# Minibinder design against a Sphaerotilus RelE/ParE family toxin

The target was a type II toxin-antitoxin system RelE/ParE family toxin from Sphaerotilus.

Target sequence: MHSIEFTREAAKALDKMPRNMRDLVMGKIEAVAGNPYAAHQNVTRLQGRPEFRLRVQDWRVIYRLLDDRVVMLVIKIGGRGQVYE

Starting binder sequence: SDREVYRAARRLYNRARRNGVPARRLEVAARRLQAIVDASANDEDAVFSGNAMVLLRKIRDYIEDMQ

Folding the sequences together gives this model.
Amino acid sequence: MHSIEFTREAAKALDKMPRNMRDLVMGKIEAVAGNPYAAHQNVTRLQGRPEFRLRVQDWRVIYRLLDDRVVMLVIKIGGRGQVYE
Amino acid sequence: SDREVYRAARRLYNRARRNGVPARRLEVAARRLQAIVDASANDEDAVFSGNAMVLLRKIRDYIEDMQ
Repeated sequence: MHSIEFTREAAKALDKMPRNMRDLVMGKIEAVAGNPYAAHQNVTRLQGRPEFRLRVQDWRVIYRLLDDRVVMLVIKIGGRGQVYE
Repeated sequence: SDREVYRAARRLYNRARRNGVPARRLEVAARRLQAIVDASANDEDAVFSGNAMVLLRKIRDYIEDMQ
């Protein structure tokens, strides 16, 4: 199981969500962290980048796996079309 | 240190979820986390301040549920 860390930007995005959506998004993040290299239907590795994208309804979570520290770093969270760069 | 405050708040929150704790203890932890978040608004350690913000929100939601 990876521990979960957040950038300030990702934390701000979570804070602005309605509570029920924040709980859902957090639950999906926790599920990935519990078994990060398993197949998750809602996770895609970004082509040519170390980041992954987790889809939760209309939300997209961009994260990295930092294996040397056993950390899932959540970098950005945004709506559809807003978080890929 | 701010990291010790953060870790203590995290342990308290986890204990609260398992067994309950007095609301006053959670309120103290929330105030200390808020001070960290406010002090780190221009902080180069964005990950530590992000973690503190998430934990603060979890604690505040939990306190609201106790009411």

All structures and binding effects described here were computed, not measured.

## Round 1: V37E

Predicted affinity decreased with V37E. In binder helix 2, V37 only grazed target R8, and the glutamate did no more. An acid near an arginine might seem a natural match, but no salt bridge formed, so the mutation may have traded a hydrophobic side chain for a charge with no partner. The starting sequence remained the working design.

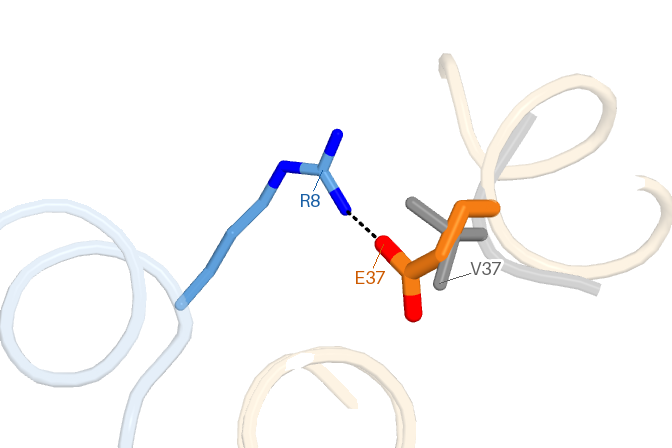
Binder V37E beside target R8, with the old side chain in gray, the new one in orange and target residues in blue. Dashes in these pictures mark polar contacts in a single prediction; some don't hold up in repeat predictions, and the text doesn't count them.

## Round 2: A41W and D65E

With A41W and D65E together, predicted affinity fell sharply. Binder A41, in a loop, had lightly touched target R8, whereas the much larger tryptophan found no lasting contact with the target. In helix 3, E65 kept the salt bridge that D65 had made with target R19. The loop may have accommodated the bulky ring poorly, but the contacts did not explain so large a loss or show which mutation caused it. Both were dropped.

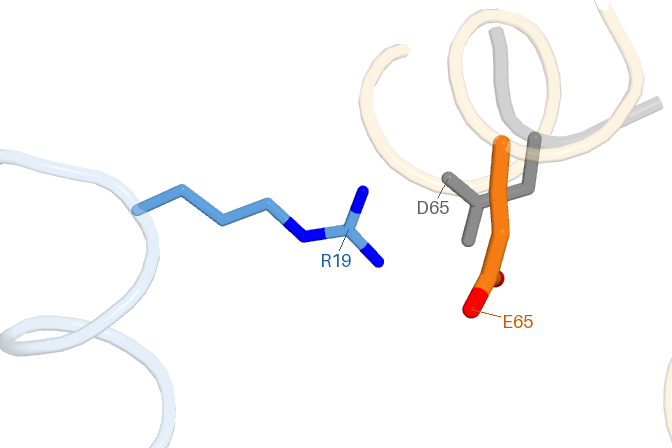
Binder D65E with target R19.

## Round 3: K58L and Y62F

The pair K58L and Y62F was predicted to strengthen binding. Both positions lay in binder helix 3. K58 had brushed target M26 and E30, while L58 had no steady contact in this model, and position 62 had none as either tyrosine or phenylalanine. Elsewhere, binder S49 gained packing against target R8, and binder V54 against target L14.

Both mutations removed polar groups, which may have helped the helix settle against the target's hydrophobic residues. Their separate contributions were unknown, and both entered the working design.

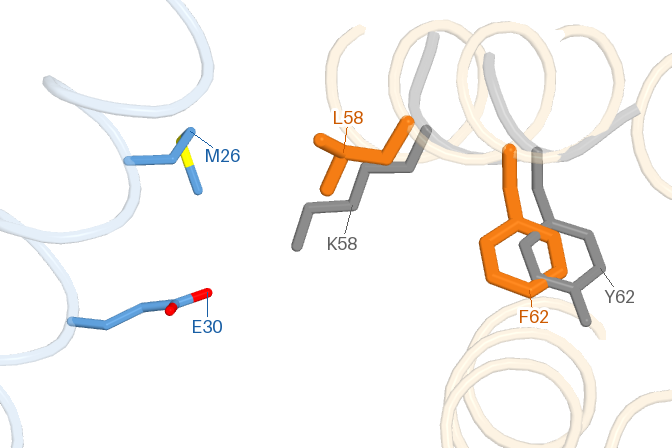
Binder K58L and Y62F, with target M26 and E30.

## Round 4: V37E and M53W

Combining V37E with M53W ranked far worse than the working design. The complex could not be modelled with confidence, so the new contacts were unknown. Before the change, binder V37 had skimmed target R8, and M53 in helix 3 had rested against target R8, A11 and K12.

A flexible methionine can mold itself to such a surface, where a rigid indole might not fit. However, V37E had already been unfavorable alone, so the loss could not be assigned to the tryptophan. Neither mutation was kept.

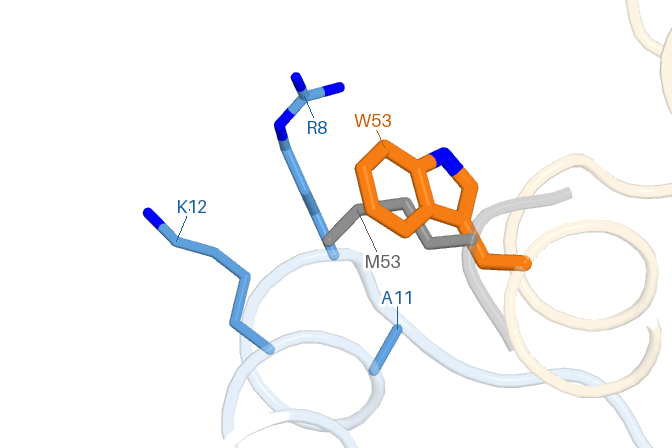
Binder M53W with target R8, A11 and K12.

## Round 5: N51V and V54W

A large decrease in predicted affinity followed N51V and V54W, both in binder helix 3. N51 had packed against target E5 and hydrogen-bonded to the backbone of target F6. Valine preserved the packing but, having no polar side-chain group, lost the hydrogen bond.

Binder V54 had sat against target F6, A11 and L14. Tryptophan kept F6 and L14, lost A11 and reached R22 and M26, while the backbones of binder V37 and A46 gained hydrogen bonds to target R8. The wider reach did not compensate, perhaps because the ring displaced the helix or because the bond to F6 mattered more. The working design was unchanged.

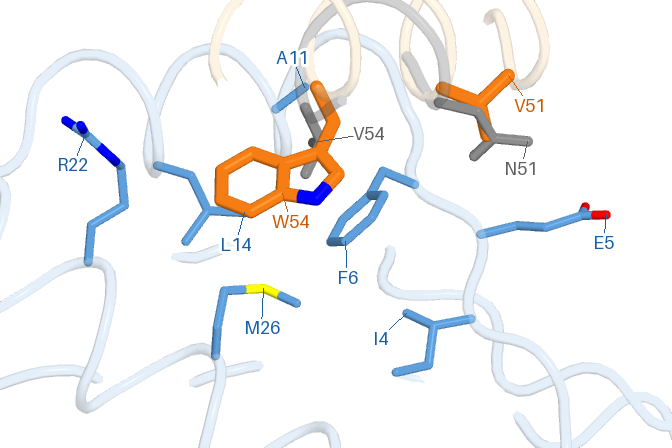
Binder V54W and N51V with target I4, E5, F6, A11, L14, R22 and M26.

## Round 6: D61E

D61E alone was predicted to diminish binding. In binder helix 3, aspartate and glutamate made the same contacts: packing against target R19, salt bridges with R19 and R22, and a close approach to the like-charged D23. The contacts therefore offered no explanation, although the longer side chain may have been harder to hold between the arginines and away from the acid. D61 was retained.

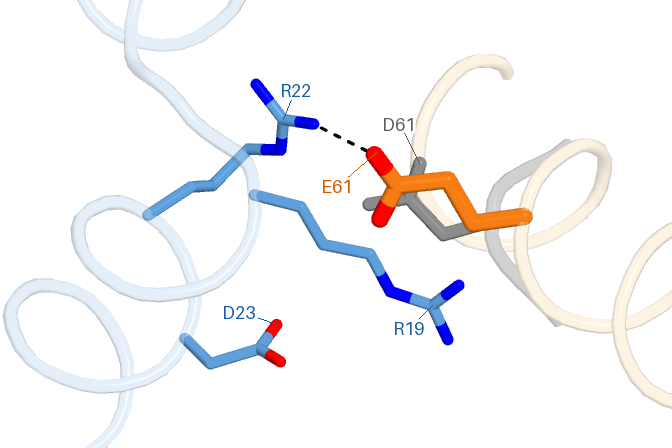
Binder D61E with target R19, R22 and D23.

## Round 7: G50T and R57Y

Predicted affinity dropped steeply with G50T and R57Y, and the model gave no reliable placement of the binder. In helix 3, G50 had lain in light contact with target F6, T7, R8 and A11, where a branched side chain may have had little room. Binder R57 had formed a salt bridge with target D15 and packed against R22 despite their shared charge, and tyrosine could not supply that bridge. Either change could have disrupted the interface, and both were discarded.

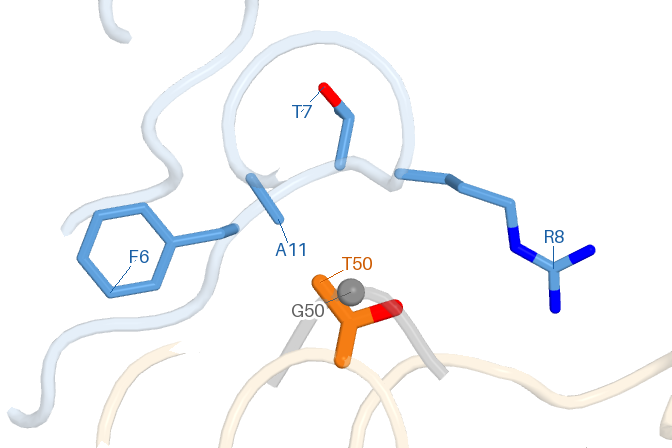
Binder G50T with target F6, T7, R8 and A11.

## Round 8: S49T and G50S

S49T with G50S ranked worse. In binder helix 3, S49 had both hydrogen-bonded to and packed against target R8, but threonine barely reached it. S50 made closer contact than glycine had, packing on target F6 and hydrogen-bonding to the backbone of R8. Meanwhile, binder M53 lost its packing on R8, and binder R17 gained a salt bridge with target E30.

The added bulk at these neighboring positions may have disturbed the fit around R8 more than the new contacts could repay. The working design kept S49 and G50.

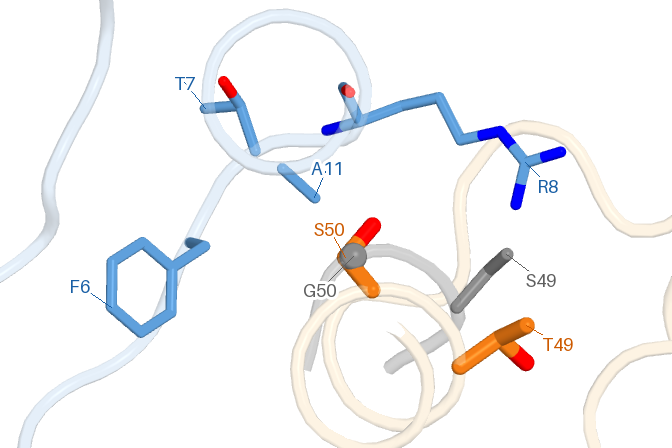
Binder G50S and S49T with target F6, T7, R8 and A11.

## Round 9: V54I and R57M

Together, V54I and R57M were predicted to weaken binding. In binder helix 3, isoleucine covered the same target residues as valine: F6, A11 and L14. Methionine at 57 packed on target L14 and R22 and removed the like-charge pairing with R22, but it gave up the salt bridge to D15.

Elsewhere, binder E64 gained a salt bridge with target R19, the V37 backbone hydrogen-bonded to target R8, and binder S49 stopped packing on R8. Losing the D15 bridge was a plausible cost, though a tighter squeeze at 54 could also have contributed. Neither mutation was carried forward.

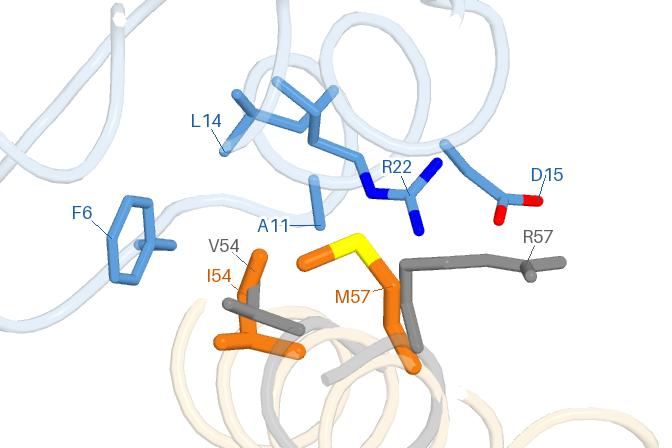
Binder V54I and R57M with target F6, A11, L14, D15 and R22.

## Round 10: R17L and A46S

R17L and A46S left predicted affinity essentially unchanged. In binder helix 1, R17 had just reached target E30, and leucine made no consistent contact. Loop residue A46 had brushed target F6, T7 and R8, while S46 formed a backbone-to-backbone hydrogen bond with R8.

The backbones of binder V37 and E44 also gained hydrogen bonds, to target R8 and E9 respectively, but binder V54 lost its packing on target L14. These gains and losses may have cancelled out, and the working design stayed as it was.

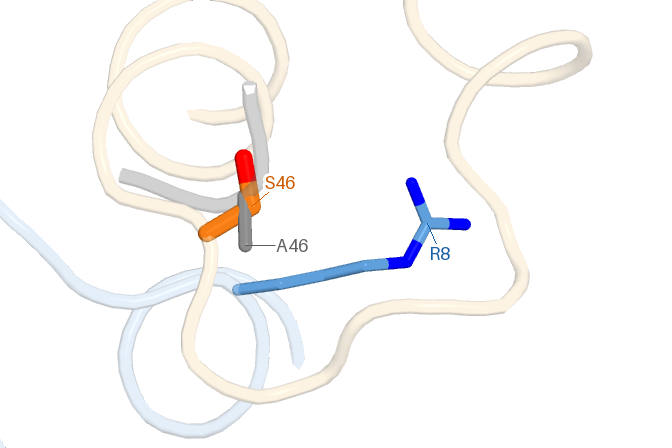
Binder A46S with target R8.

## Round 11: N51T

Predicted affinity rose with N51T. Like asparagine, threonine at this helix 3 position packed on target E5 and hydrogen-bonded to the backbone of target F6. It also gained a hydrogen bond from its own backbone to that of F6, although binder M53 lost its packing on target K12.

The shorter polar side chain probably let the binder draw closer to the target's strand. Valine, tried in round 5 alongside V54W, had a similar shape but lacked the hydroxyl and made neither bond. N51T joined the working design.

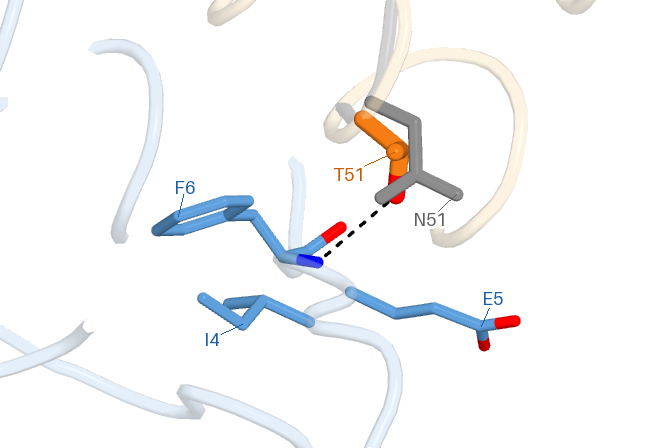
Binder N51T with target I4, E5 and F6.

## Round 12: V47Y and R57K

The design carrying V47Y and R57K ranked worse. Near the start of binder helix 3, V47 had packed on target E5 and L73, and tyrosine held on to L73 only. Lysine at 57 kept the salt bridge with target D15, packed on D15 and R22, and remained close to the positive charge of R22.

Preserving that bridge was thus not enough for this pair. The aromatic ring may have fitted less well than valine, or lysine may have been an imperfect substitute for arginine's broad guanidinium group. Both mutations were left out.

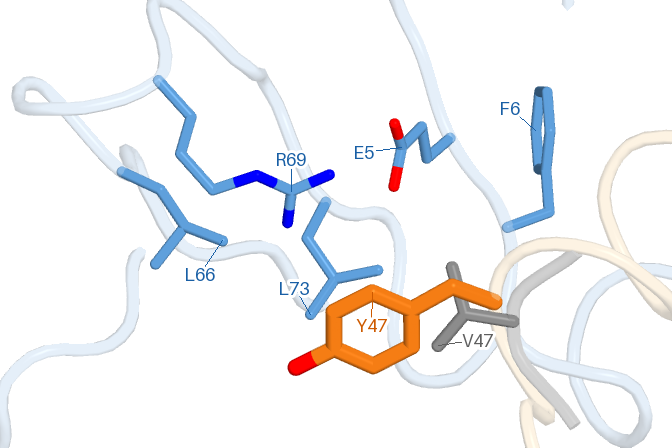
Binder V47Y with target E5, F6, L66, R69 and L73.

## Round 13: R10W

R10W lowered predicted affinity. In binder helix 1, R10 had no steady contact with the target, and tryptophan made only glancing contact with target I4, M26 and E30. Binder R3 gained a salt bridge with target E5. The contacts did not account for the decrease, though replacing a helix-friendly, soluble arginine with a large hydrophobic ring may have carried a cost. R10 stayed.

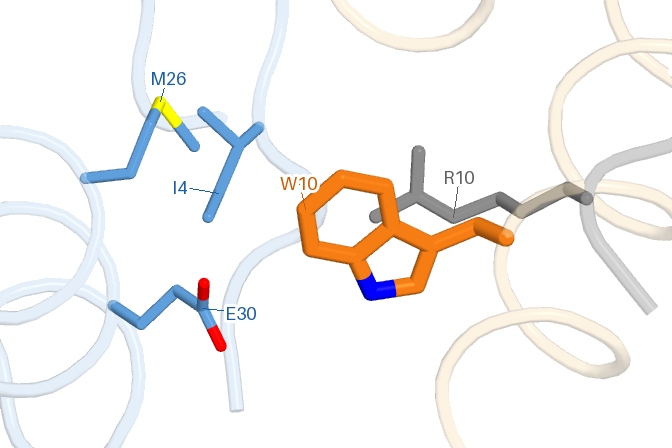
Binder R10W with target I4, M26 and E30.

## Round 14: A46S and A52S

A46S combined with A52S was predicted to boost binding. In the working design, loop residue A46 had packed on target R8, whereas serine touched it only lightly. Position 52, in helix 3, had no steady target contact before or after. The gain in contacts came at binder E44, which formed salt bridges with target R8 and K12.

The serines may have shifted the loop so that E44 could reach these positive charges. A46S had brought no net change when paired with R17L on an earlier design, and neither serine was tested alone, so the credit belonged to the pair. Both were added to the working design.

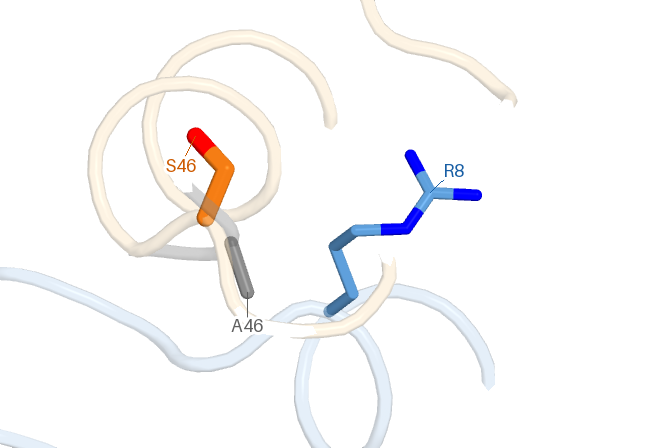
Binder A46S with target R8.

## Round 15: R10W

On the updated working design, R10W caused a large fall in predicted affinity. The tryptophan in helix 1 again only skimmed target I4, M26 and E30, where arginine had made no lasting contact. Binder Y6 and R7 gained hydrogen bonds to target E5 and S3, respectively. These suggested that helix 1 had shifted, but did not explain why the penalty was greater than in round 13. The mutation was not adopted.

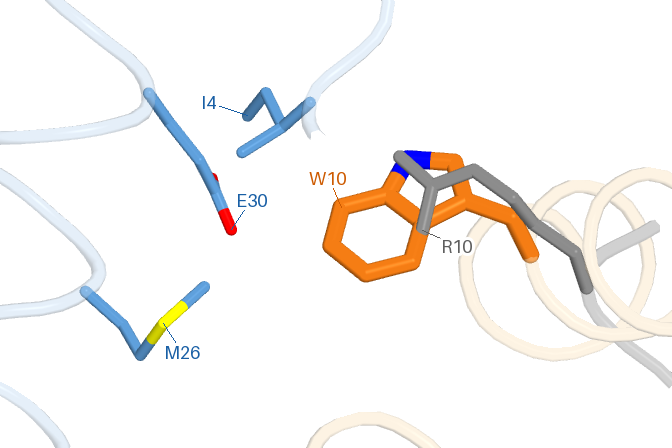
Binder R10W shown against target I4, M26 and E30.

## Round 16: R10W and S40N

Predicted affinity decreased when R10W was paired with S40N. Unlike the original arginine, binder W10 packed on target I4 and M26. In helix 2, both serine and asparagine at 40 only grazed target R8. Binder Y6 hydrogen-bonded to target E5, and binder R3 formed a salt bridge with E5 while approaching the like-charged target R69.

The loss was smaller than with R10W alone on the same design, so S40N may have softened it. Even with the ring packed, the variant fell short of the working design, and both mutations were dropped.

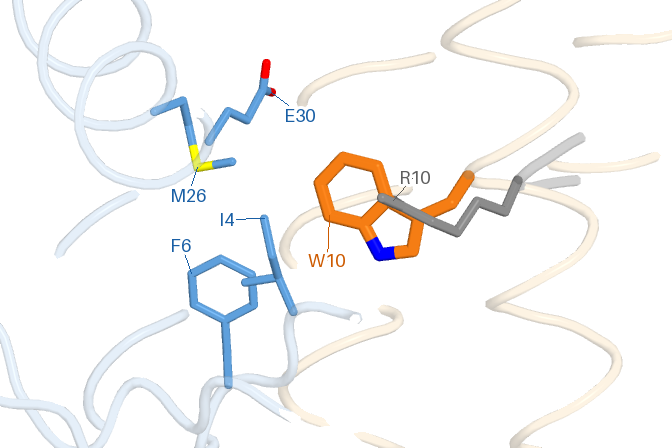
Binder R10W with target I4, F6, M26 and E30.

## Final design

The best design was the one from round 14, carrying A46S, N51T, A52S, K58L and Y62F. It ranked far better than the starting binder, and its interface was modelled with confidence.

Final binder sequence: SDREVYRAARRLYNRARRNGVPARRLEVAARRLQAIVDASANDEDSVFSGTSMVLLRLIRDFIEDMQ

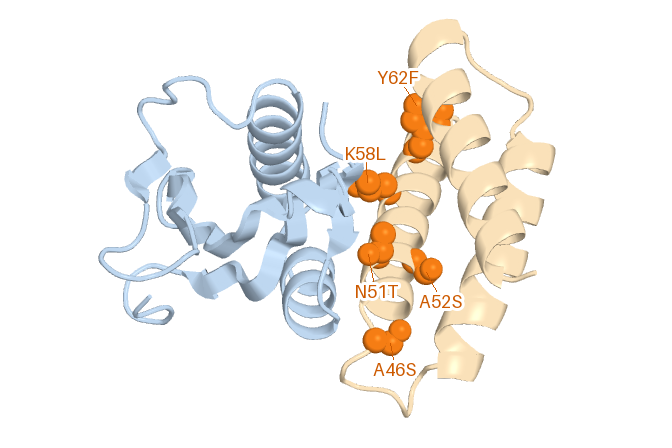
The final complex, with the target in pale blue, the binder in pale orange and side chains that differ from the start as orange spheres.

## What the predictions favored

Binder helix 3 carried most of the interface, and the predictions favored compact side chains along its first half. V47 packed on target E5 and L73, G50 left room near F6, and V54 fitted against F6, A11 and L14. Position 51 did best as threonine, small and polar enough to hydrogen-bond to the F6 backbone. Flexible M53 lay against target R8 and A11, and hydrophobic L58 reached target M26 in the final model.

Around this core, the predictions favored complementary polar groups. Target R8 was held by binder S49, the A41 backbone and acidic E44, which also paired with target K12. Binder R57 paired with target D15, and binder R17 with target E30. Target R19 and R22 called for acids: binder D61 bridged both and was preferred to glutamate, while D65 bridged R19.

The predictions disfavored tryptophan at binder position 10 and glutamate at 37. Variants with larger side chains at 41, 47, 49, 50, 53 or 54, or with R57 replaced, also ranked worse, although each came with a second mutation. Extra contacts alone were a poor guide, and the favored designs kept the close fit of helix 3 and its salt bridges intact.